# Redesigning a minibinder for a LIM zinc-binding protein

The target is a bacterial LIM zinc-binding domain-containing protein.

Target sequence: MDRANKPLPNDWRRQGQERYLRGVRLIPRAYRPYRPGWEHDHCEFCGAKFSCHEGDLKDGYSTEDGYHWLCAQCFADFKDEFAWELGEEVPEEPG

Starting binder sequence: NRLAEKMARLFKRLPEKLEGEYVRILERILERYRRNGANIVVEINGRRVRFSESDFKFLGHVLERFANLPDPEEENFRITMEHFLEQQ

Backbone model:
Amino acid sequence: MDRANKPLPNDWRRQGQERYLRGVRLIPRAYRPYRPGWEHDHCEFCGAKFSCHEGDLKDGYSTEDGYHWLCAQCFADFKDEFAWELGEEVPEEPG
Amino acid sequence: NRLAEKMARLFKRLPEKLEGEYVRILERILERYRRNGANIVVEINGRRVRFSESDFKFLGHVLERFANLPDPEEENFRITMEHFLEQQ
Repeated sequence: MDRANKPLPNDWRRQGQERYLRGVRLIPRAYRPYRPGWEHDHCEFCGAKFSCHEGDLKDGYSTEDGYHWLCAQCFADFKDEFAWELGEEVPEEPG
Repeated sequence: NRLAEKMARLFKRLPEKLEGEYVRILERILERYRRNGANIVVEINGRRVRFSESDFKFLGHVLERFANLPDPEEENFRITMEHFLEQQ
């Protein structure tokens, strides 16, 4: 099987993230900074940059608290291996 | 700065086989982070590269992962650092 969703065993992105990301709930979200003054984030696997600036990722998946982010490619590639649960965005008040 | 102190300890635990250009670059970044906190600029190969809080979150995870892997691959560390720096 050679689909993009089956990374090789030695994929450079795999570095022990199971210690803190296995089985977590991930929510598809438009990117928002973690708190005021936070400028961008990086995918926990490939390091791809999320921000509000042109050229950066504007959407992805995050943990419920918004602290860890994954790009769509890495979510698709690793979701089965890490047994991620897909959650739903809950309306939140700003601020 | 608790994150900066943690990262300094993890950096010292990196396996010697990872030693190279990117380990030296990371050392310089961490020294500036320890002294000045986040939102710093470091010159890397003639480029001014800016680092914010989220960058140190990511680098802290990289350090934790590579310091704790039983047999980390130098190539994976190099690719991780190259890819990260290209995004800056």

Every structure and effect on binding here is a computed prediction, not a measurement.

## Mutant 1

Is the binder predicted to gain or lose affinity with tyrosine in place of Phe58, glutamine in place of Asn68 and phenylalanine in place of Ile79?

Result: Neither, so the starting design remains the current lead.

Tyr58 lies against the target's His42 and Gly47, and Phe79 against its Trp12, as their predecessors do. Gln68 adds a hydrogen bond to the target's Arg19, with no net benefit.

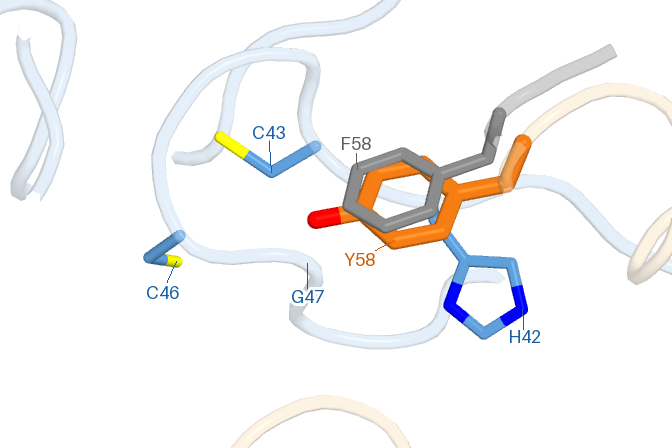
Tyrosine (orange) in place of Phe58 (gray), with the target's His42 and Gly47 (blue). Throughout, dashed lines are the polar contacts of just the one model drawn; the text follows the consensus of the predictions, so the two can differ.

## Mutant 2

Does proline in place of Ser54 weaken the binder's hold?

Result: No, the predicted hold is firmer, and this becomes the current lead.

In helix 3, Ser54 hydrogen-bonds to the target's His40. Proline gives up that bonding but still rests against the target's Trp38 and His40. Its nonpolar ring may suit these aromatic neighbors better, and its rigidity may steady the start of the helix.

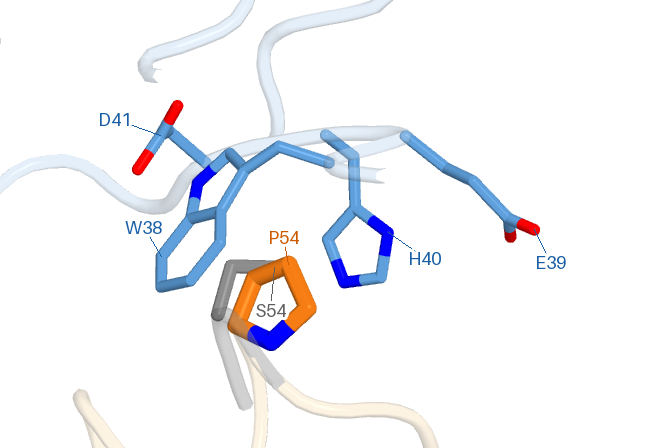
Proline in place of Ser54, with the target's Trp38 and His40.

## Mutant 3

Would isoleucine in place of Arg65, aspartate in place of Leu69 and isoleucine in place of Gln87 make a better binder?

Result: No, a worse one is predicted.

Ile65 still meets the target's Gln15, but loses arginine's contact with Gln17 and hydrogen bond to the Glu44 backbone. The binder's His61 also loses its bond to that glutamate, and loop residue 69 leaves the target's Gln15. Ile87 stays against the target's Ala48, so the other two substitutions seem likelier causes.

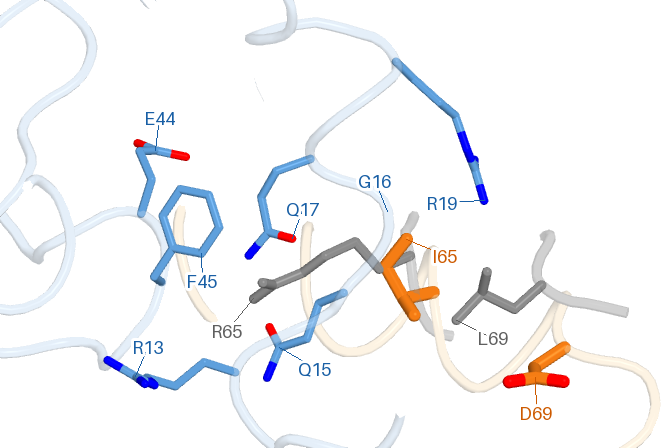
Isoleucine in place of Arg65 and aspartate in place of Leu69, with the target's Gln15, Gln17 and Glu44.

## Mutant 4

Are leucine in place of Phe11, arginine in place of Glu27 and tyrosine in place of Phe58 likely to harm the binder?

Result: No, the expected effect is neutral, and the current lead stays.

Binder positions 11 and 27, in helices 1 and 2, make no lasting target contact before or after. Tyr58 again covers the target's His42 and Gly47 as phenylalanine does.

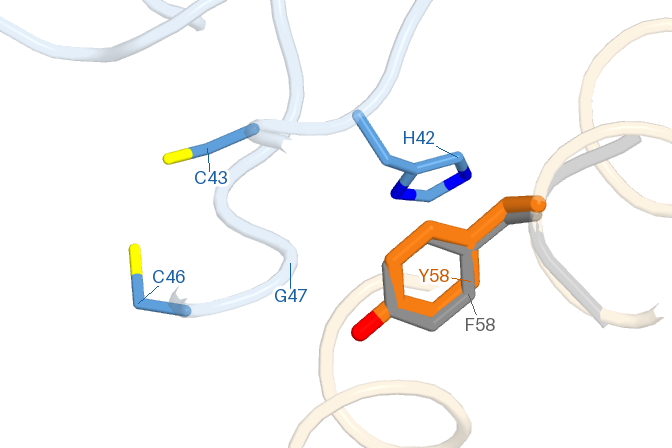
Tyrosine in place of Phe58, with the target's His42 and Gly47.

## Mutant 5

Does the binder gain or lose affinity with leucine in place of Phe66, threonine in place of Asn76 and leucine in place of Ile79?

Result: It gains predicted affinity, and all three substitutions join the current lead.

In helix 4, Thr76 and Leu79 keep contact with the target's Trp12, and Thr76 also reaches its Gln15, which Leu66 only grazes. The binder's Arg65 shifts toward the target's Gly16 and Tyr20. Threonine's methyl group may improve the fit, but no substitution is isolated here.

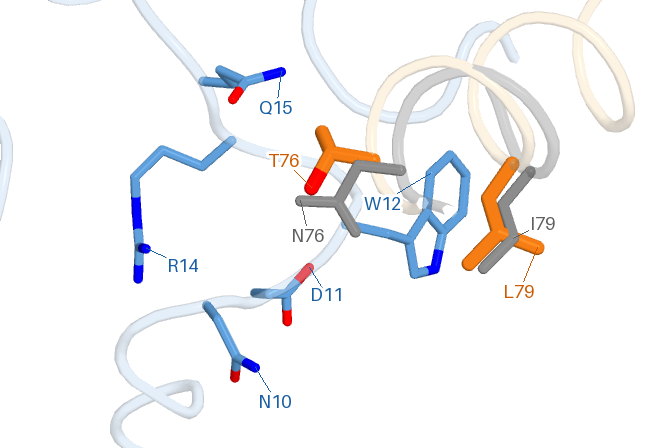
Threonine in place of Asn76 and leucine in place of Ile79, with the target's Trp12 and Gln15.

## Mutant 6

Do valine in place of Glu53, serine in place of Lys57 and glycine in place of Leu79 loosen the binder's grip?

Result: Yes, the predicted grip is far weaker.

The mutant cannot be placed reliably on the target. In the current lead, Glu53 and Lys57 form salt bridges with the target's Arg35 and Asp41, respectively, and both lean on its Trp38. Losing both charges, plus the leucine against the target's Trp12, plausibly undermines two patches at once.

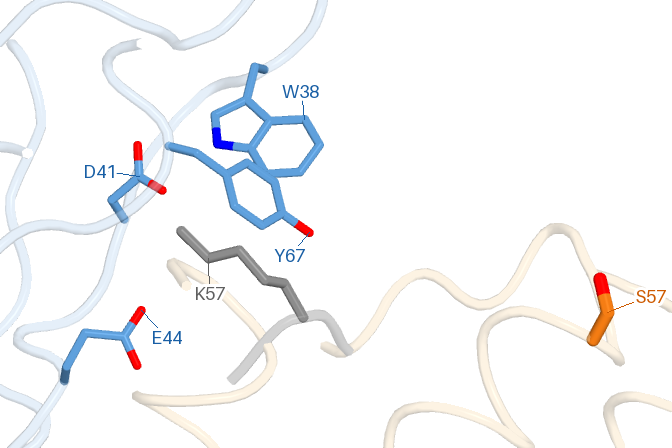
Serine in place of Lys57, overlaid on the current lead's pose, with the target's Trp38, Asp41 and Tyr67.

## Mutant 7

Would glycine in place of Asn39 give a better binder?

Result: No, an equivalent one is predicted, and the current lead stays.

This position in the binder's first strand has no persistent contact with the target in either form.

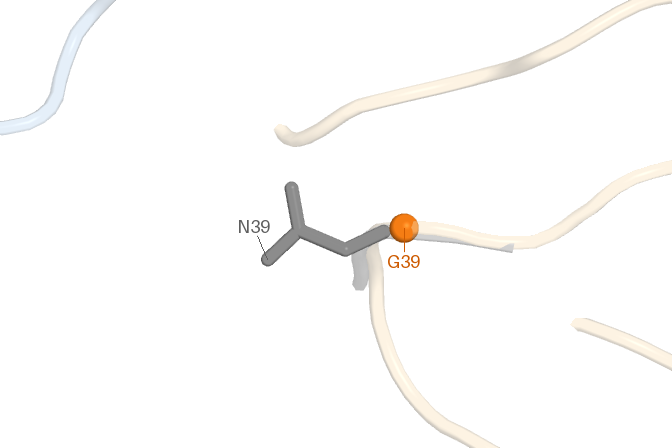
Glycine in place of Asn39, with no target residue nearby.

## Mutant 8

Is the binder likely to suffer from arginine in place of Leu3, tyrosine in place of Phe58 and lysine in place of Leu79?

Result: No, the set is predicted to be neutral and is not kept.

Arg3 just brushes the target's Tyr67, and Tyr58 preserves phenylalanine's contacts. Lys79 still lies against the target's Trp12, perhaps because its long carbon chain can stand in for leucine.

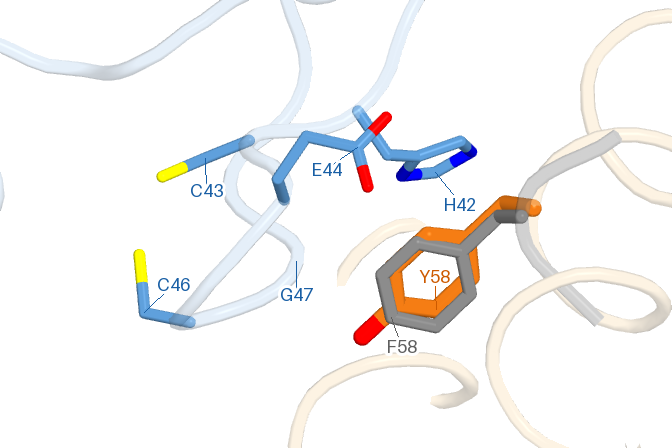
Tyrosine in place of Phe58, with the target's His42, Glu44 and Gly47.

## Mutant 9

Does the binder's affinity rise or fall with lysine in place of Leu66, aspartate in place of Glu73 and phenylalanine in place of Gln87?

Result: Predicted affinity falls.

Phe87 touches the target's Gly47 and Ala48 but cannot reproduce glutamine's hydrogen bond to the Lys49 backbone. Binder loop residue 73 loses a backbone hydrogen bond to the target's Gln15, which Lys66, like leucine, only skims. The lost bonds may contribute to the decline.

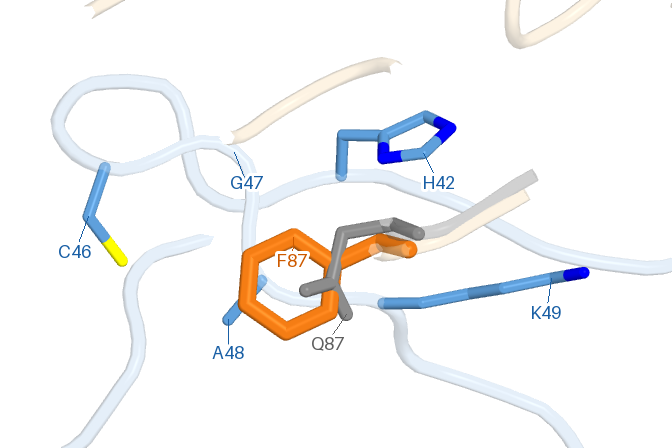
Phenylalanine in place of Gln87, with the target's Gly47, Ala48 and Lys49.

## Mutant 10

Does glutamate in place of Ser52 reduce the binder's hold?

Result: Yes, the modelled hold is reduced.

From its loop, Ser52 hardly reaches the target's His40. Glutamate rests against that histidine and hydrogen-bonds to it, but brings a negative charge close to the target's Glu39. Repulsion probably outweighs the new bond, although contacts also shift around the binder's His61 and Arg65.

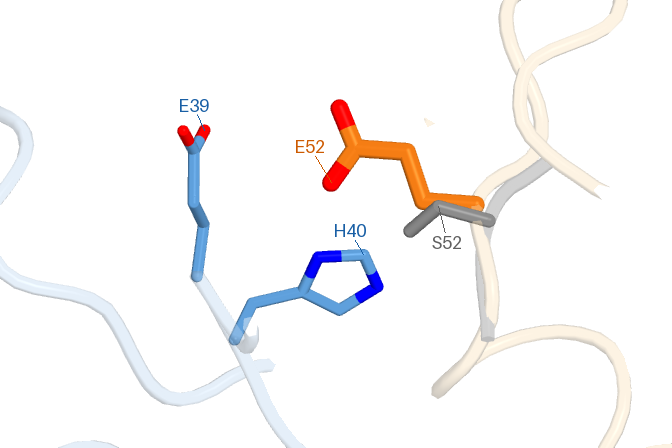
Glutamate in place of Ser52, with the target's Glu39 and His40.

## Mutant 11

Would glutamate in place of Arg32 improve the binder?

Result: No, it is predicted to be equivalent, and the current lead stays.

Neither side chain engages the target from this spot in helix 2, which may be why reversing the charge matters so little.

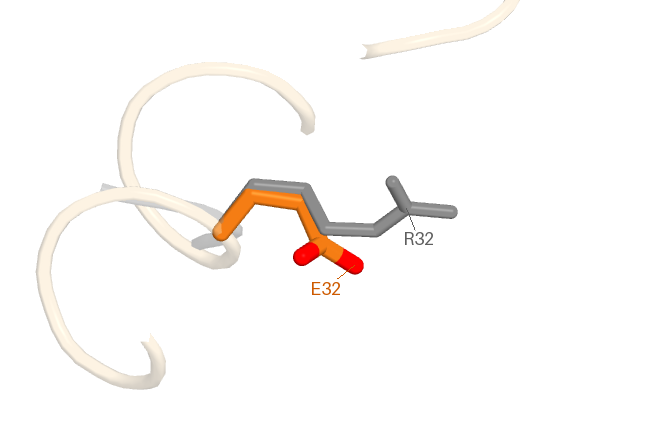
Glutamate in place of Arg32, with no target residue nearby.

## Mutant 12

Are tryptophan in place of Glu64, histidine in place of Leu69 and serine in place of Phe84 likely to hurt the binder?

Result: Yes, the predicted harm is large.

The binder adopts a different pose. Glu64's salt bridge to the target's Arg19 disappears, as does Phe84's contact with its His42. Trp64 now sits against the target's His42 and Gly47, while position 69 moves from the target's Gln15 and Gly16 to its Trp38 and Tyr67. These new contacts apparently fail to compensate.

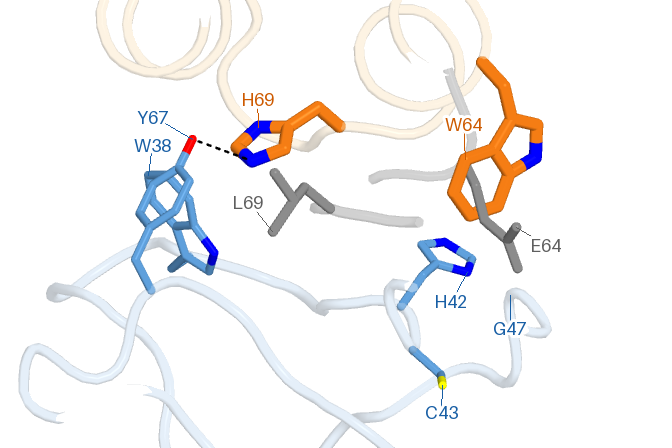
Histidine in place of Leu69 and tryptophan in place of Glu64, the old binder overlaid on the new pose, with the target's Trp38, His42 and Tyr67.

## Mutant 13

Does the binder gain or lose affinity with isoleucine in place of Val41, tyrosine in place of Phe58 and alanine in place of His61?

Result: It gains predicted affinity and becomes the current lead.

Ala61 gives up histidine's contacts with the target's Tyr20 and Glu44, while the binder's Arg65 gains a salt bridge to that glutamate and a hydrogen bond to the target's Gln15. The smaller residue may make room for arginine. Tyr58 keeps the same partners and Ile41, in strand 1, stays off the interface, but either could contribute.

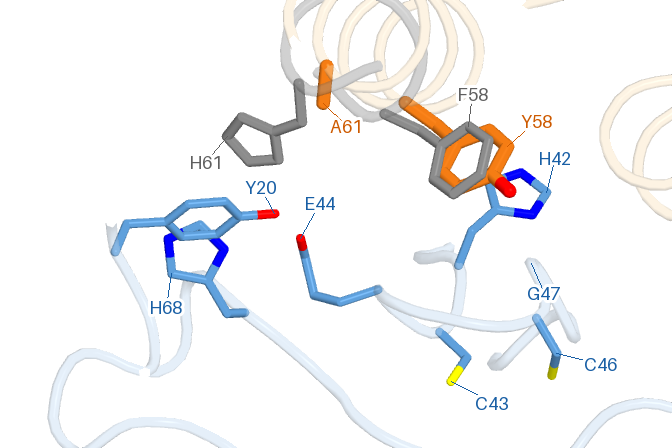
Tyrosine in place of Phe58 and alanine in place of His61, with the target's Tyr20, His42 and Glu44.

## Mutant 14

Do serine in place of Val62, threonine in place of Leu69 and serine in place of Thr80 weaken the binder's hold?

Result: Yes, the predicted hold is much weaker.

The losses converge on the target's Gln15, which gives up hydrogen bonds from binder positions 80 and 65 and contacts with 66 and 69. Ser62, like valine, scarcely meets it, and Ser80 stays against the target's Trp12. Smaller, more polar side chains seem to enclose the glutamine poorly.

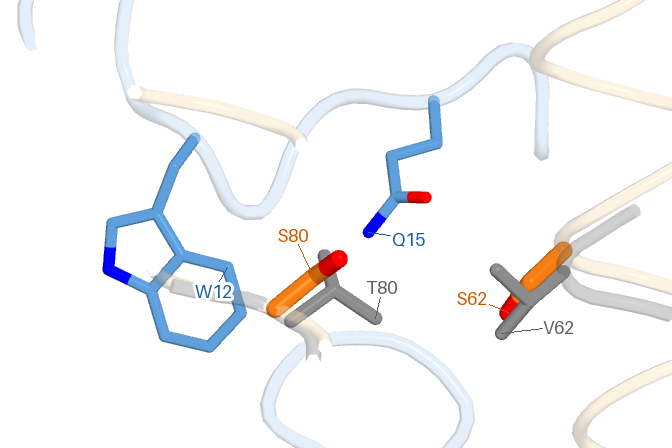
Serines in place of Thr80 and Val62, with the target's Trp12 and Gln15.

## Mutant 15

Would aspartate in place of Thr76 make a better binder?

Result: No, a far worse one is predicted.

Thr76 nestles against the target's Trp12 and Gln15; with aspartate, no trustworthy pose emerges. The similarly sized asparagine is tolerated in the starting design, so the likely problem is a negative charge partly shielded from water.

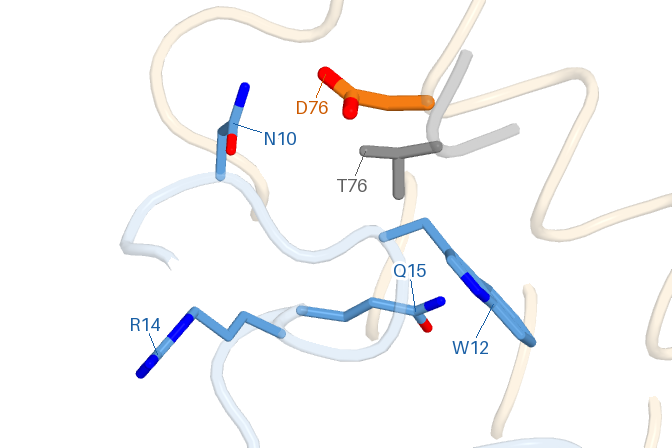
Aspartate in place of Thr76, overlaid on the current lead's pose, with the target's Trp12 and Gln15.

## Mutant 16

Is phenylalanine in place of Leu66 likely to harm the binder?

Result: No, it is predicted to be neutral, and leucine stays.

Both residues contact the target's Gln15, though with phenylalanine the binder's Thr76 no longer does. This reversal suggests that mutant 5 owes more to position 76 or 79.

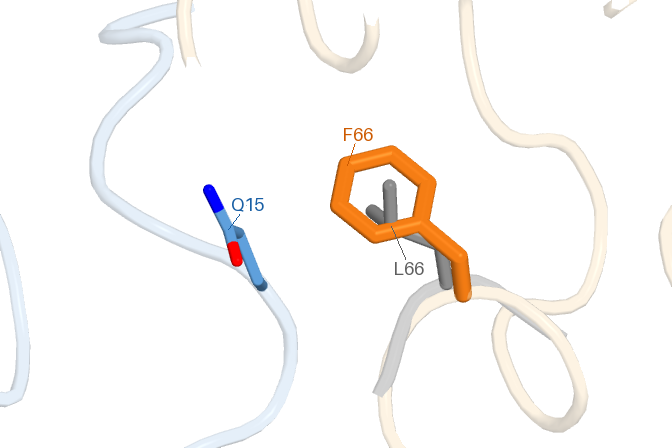
Phenylalanine in place of Leu66, with the target's Gln15.

## Mutant 17

Does the binder's affinity rise or fall with histidines in place of Lys57 and Val62 and leucine in place of Thr76?

Result: Predicted affinity falls sharply.

The pose is too uncertain to reveal new contacts. Histidine, shorter and mostly uncharged, is unlikely to preserve Lys57's salt bridge to the target's Asp41, while the bulkier His62 and Leu76 may crowd the target's Gln15.

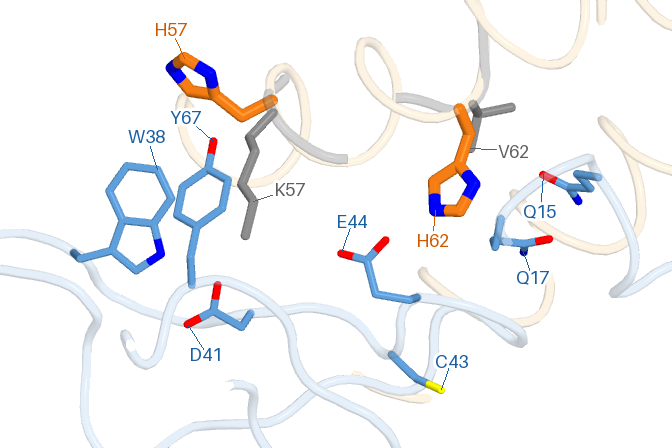
Histidines in place of Lys57 and Val62, overlaid on the current lead's pose, with the target's Gln15, Trp38 and Asp41.

## Mutant 18

Do glutamate in place of Asp55, proline in place of Arg65 and alanine in place of Leu79 loosen the binder's grip?

Result: Yes, the predicted grip is far looser.

No dependable complex emerges. Proline removes arginine's salt bridge to the target's Glu44 and, this far along helix 3, may distort the backbone. Glutamate could upset Asp55's hydrogen bonds to the target's His40 and His42, and alanine offers its Trp12 less surface.

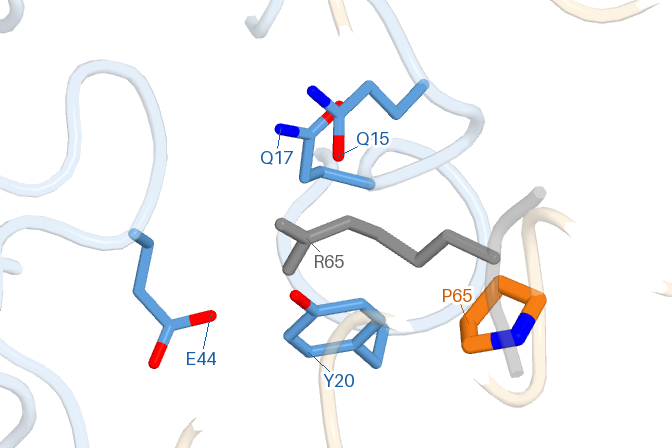
Proline in place of Arg65, overlaid on the current lead's pose, with the target's Gln15, Tyr20 and Glu44.

## What this target wants

The best design is mutant 13, predicted to be far better than the start, with a confidently modelled interface. It carries Ile41, Pro54, Tyr58, Ala61, Leu66, Thr76 and Leu79.

Final binder sequence: NRLAEKMARLFKRLPEKLEGEYVRILERILERYRRNGANIIVEINGRRVRFSEPDFKYLGAVLERLANLPDPEEETFRLTMEHFLEQQ

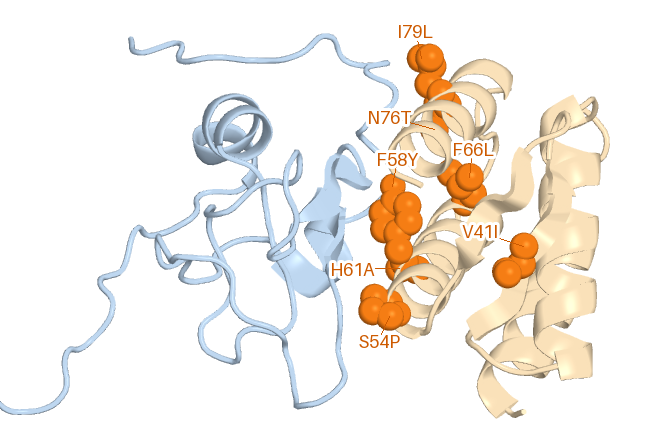
The final complex, with the target pale blue, the binder pale orange and the substituted side chains as orange spheres.

Early in helix 3, the predictions favor proline at 54 against the target's Trp38 and His40, with acidic Glu53 and basic Lys57 pairing with the target's Arg35 and Asp41. Binder Asp55 hydrogen-bonds to the target's His40 and His42, and aromatic rings at 58 and 84 cover the latter. Phenylalanine and tyrosine both appear to serve at 58.

Further along, they favor Arg65 bridging to the target's Glu44, possibly helped by a small residue at 61. Hydrophobic residues at 66 and 69 and threonines at 76 and 80 surround the target's Gln15. Those threonines, His83 and a sizeable side chain at 79 cover the target's Trp12, while Gln87 bonds to its Lys49 backbone.

The clearest things to avoid are glutamate at binder position 52 and aspartate at 76, each unfavorable alone. Combined substitutions also argue, less specifically, against removing the salt bridges or trimming the side chains around the target's Trp12, Gln15 and His42.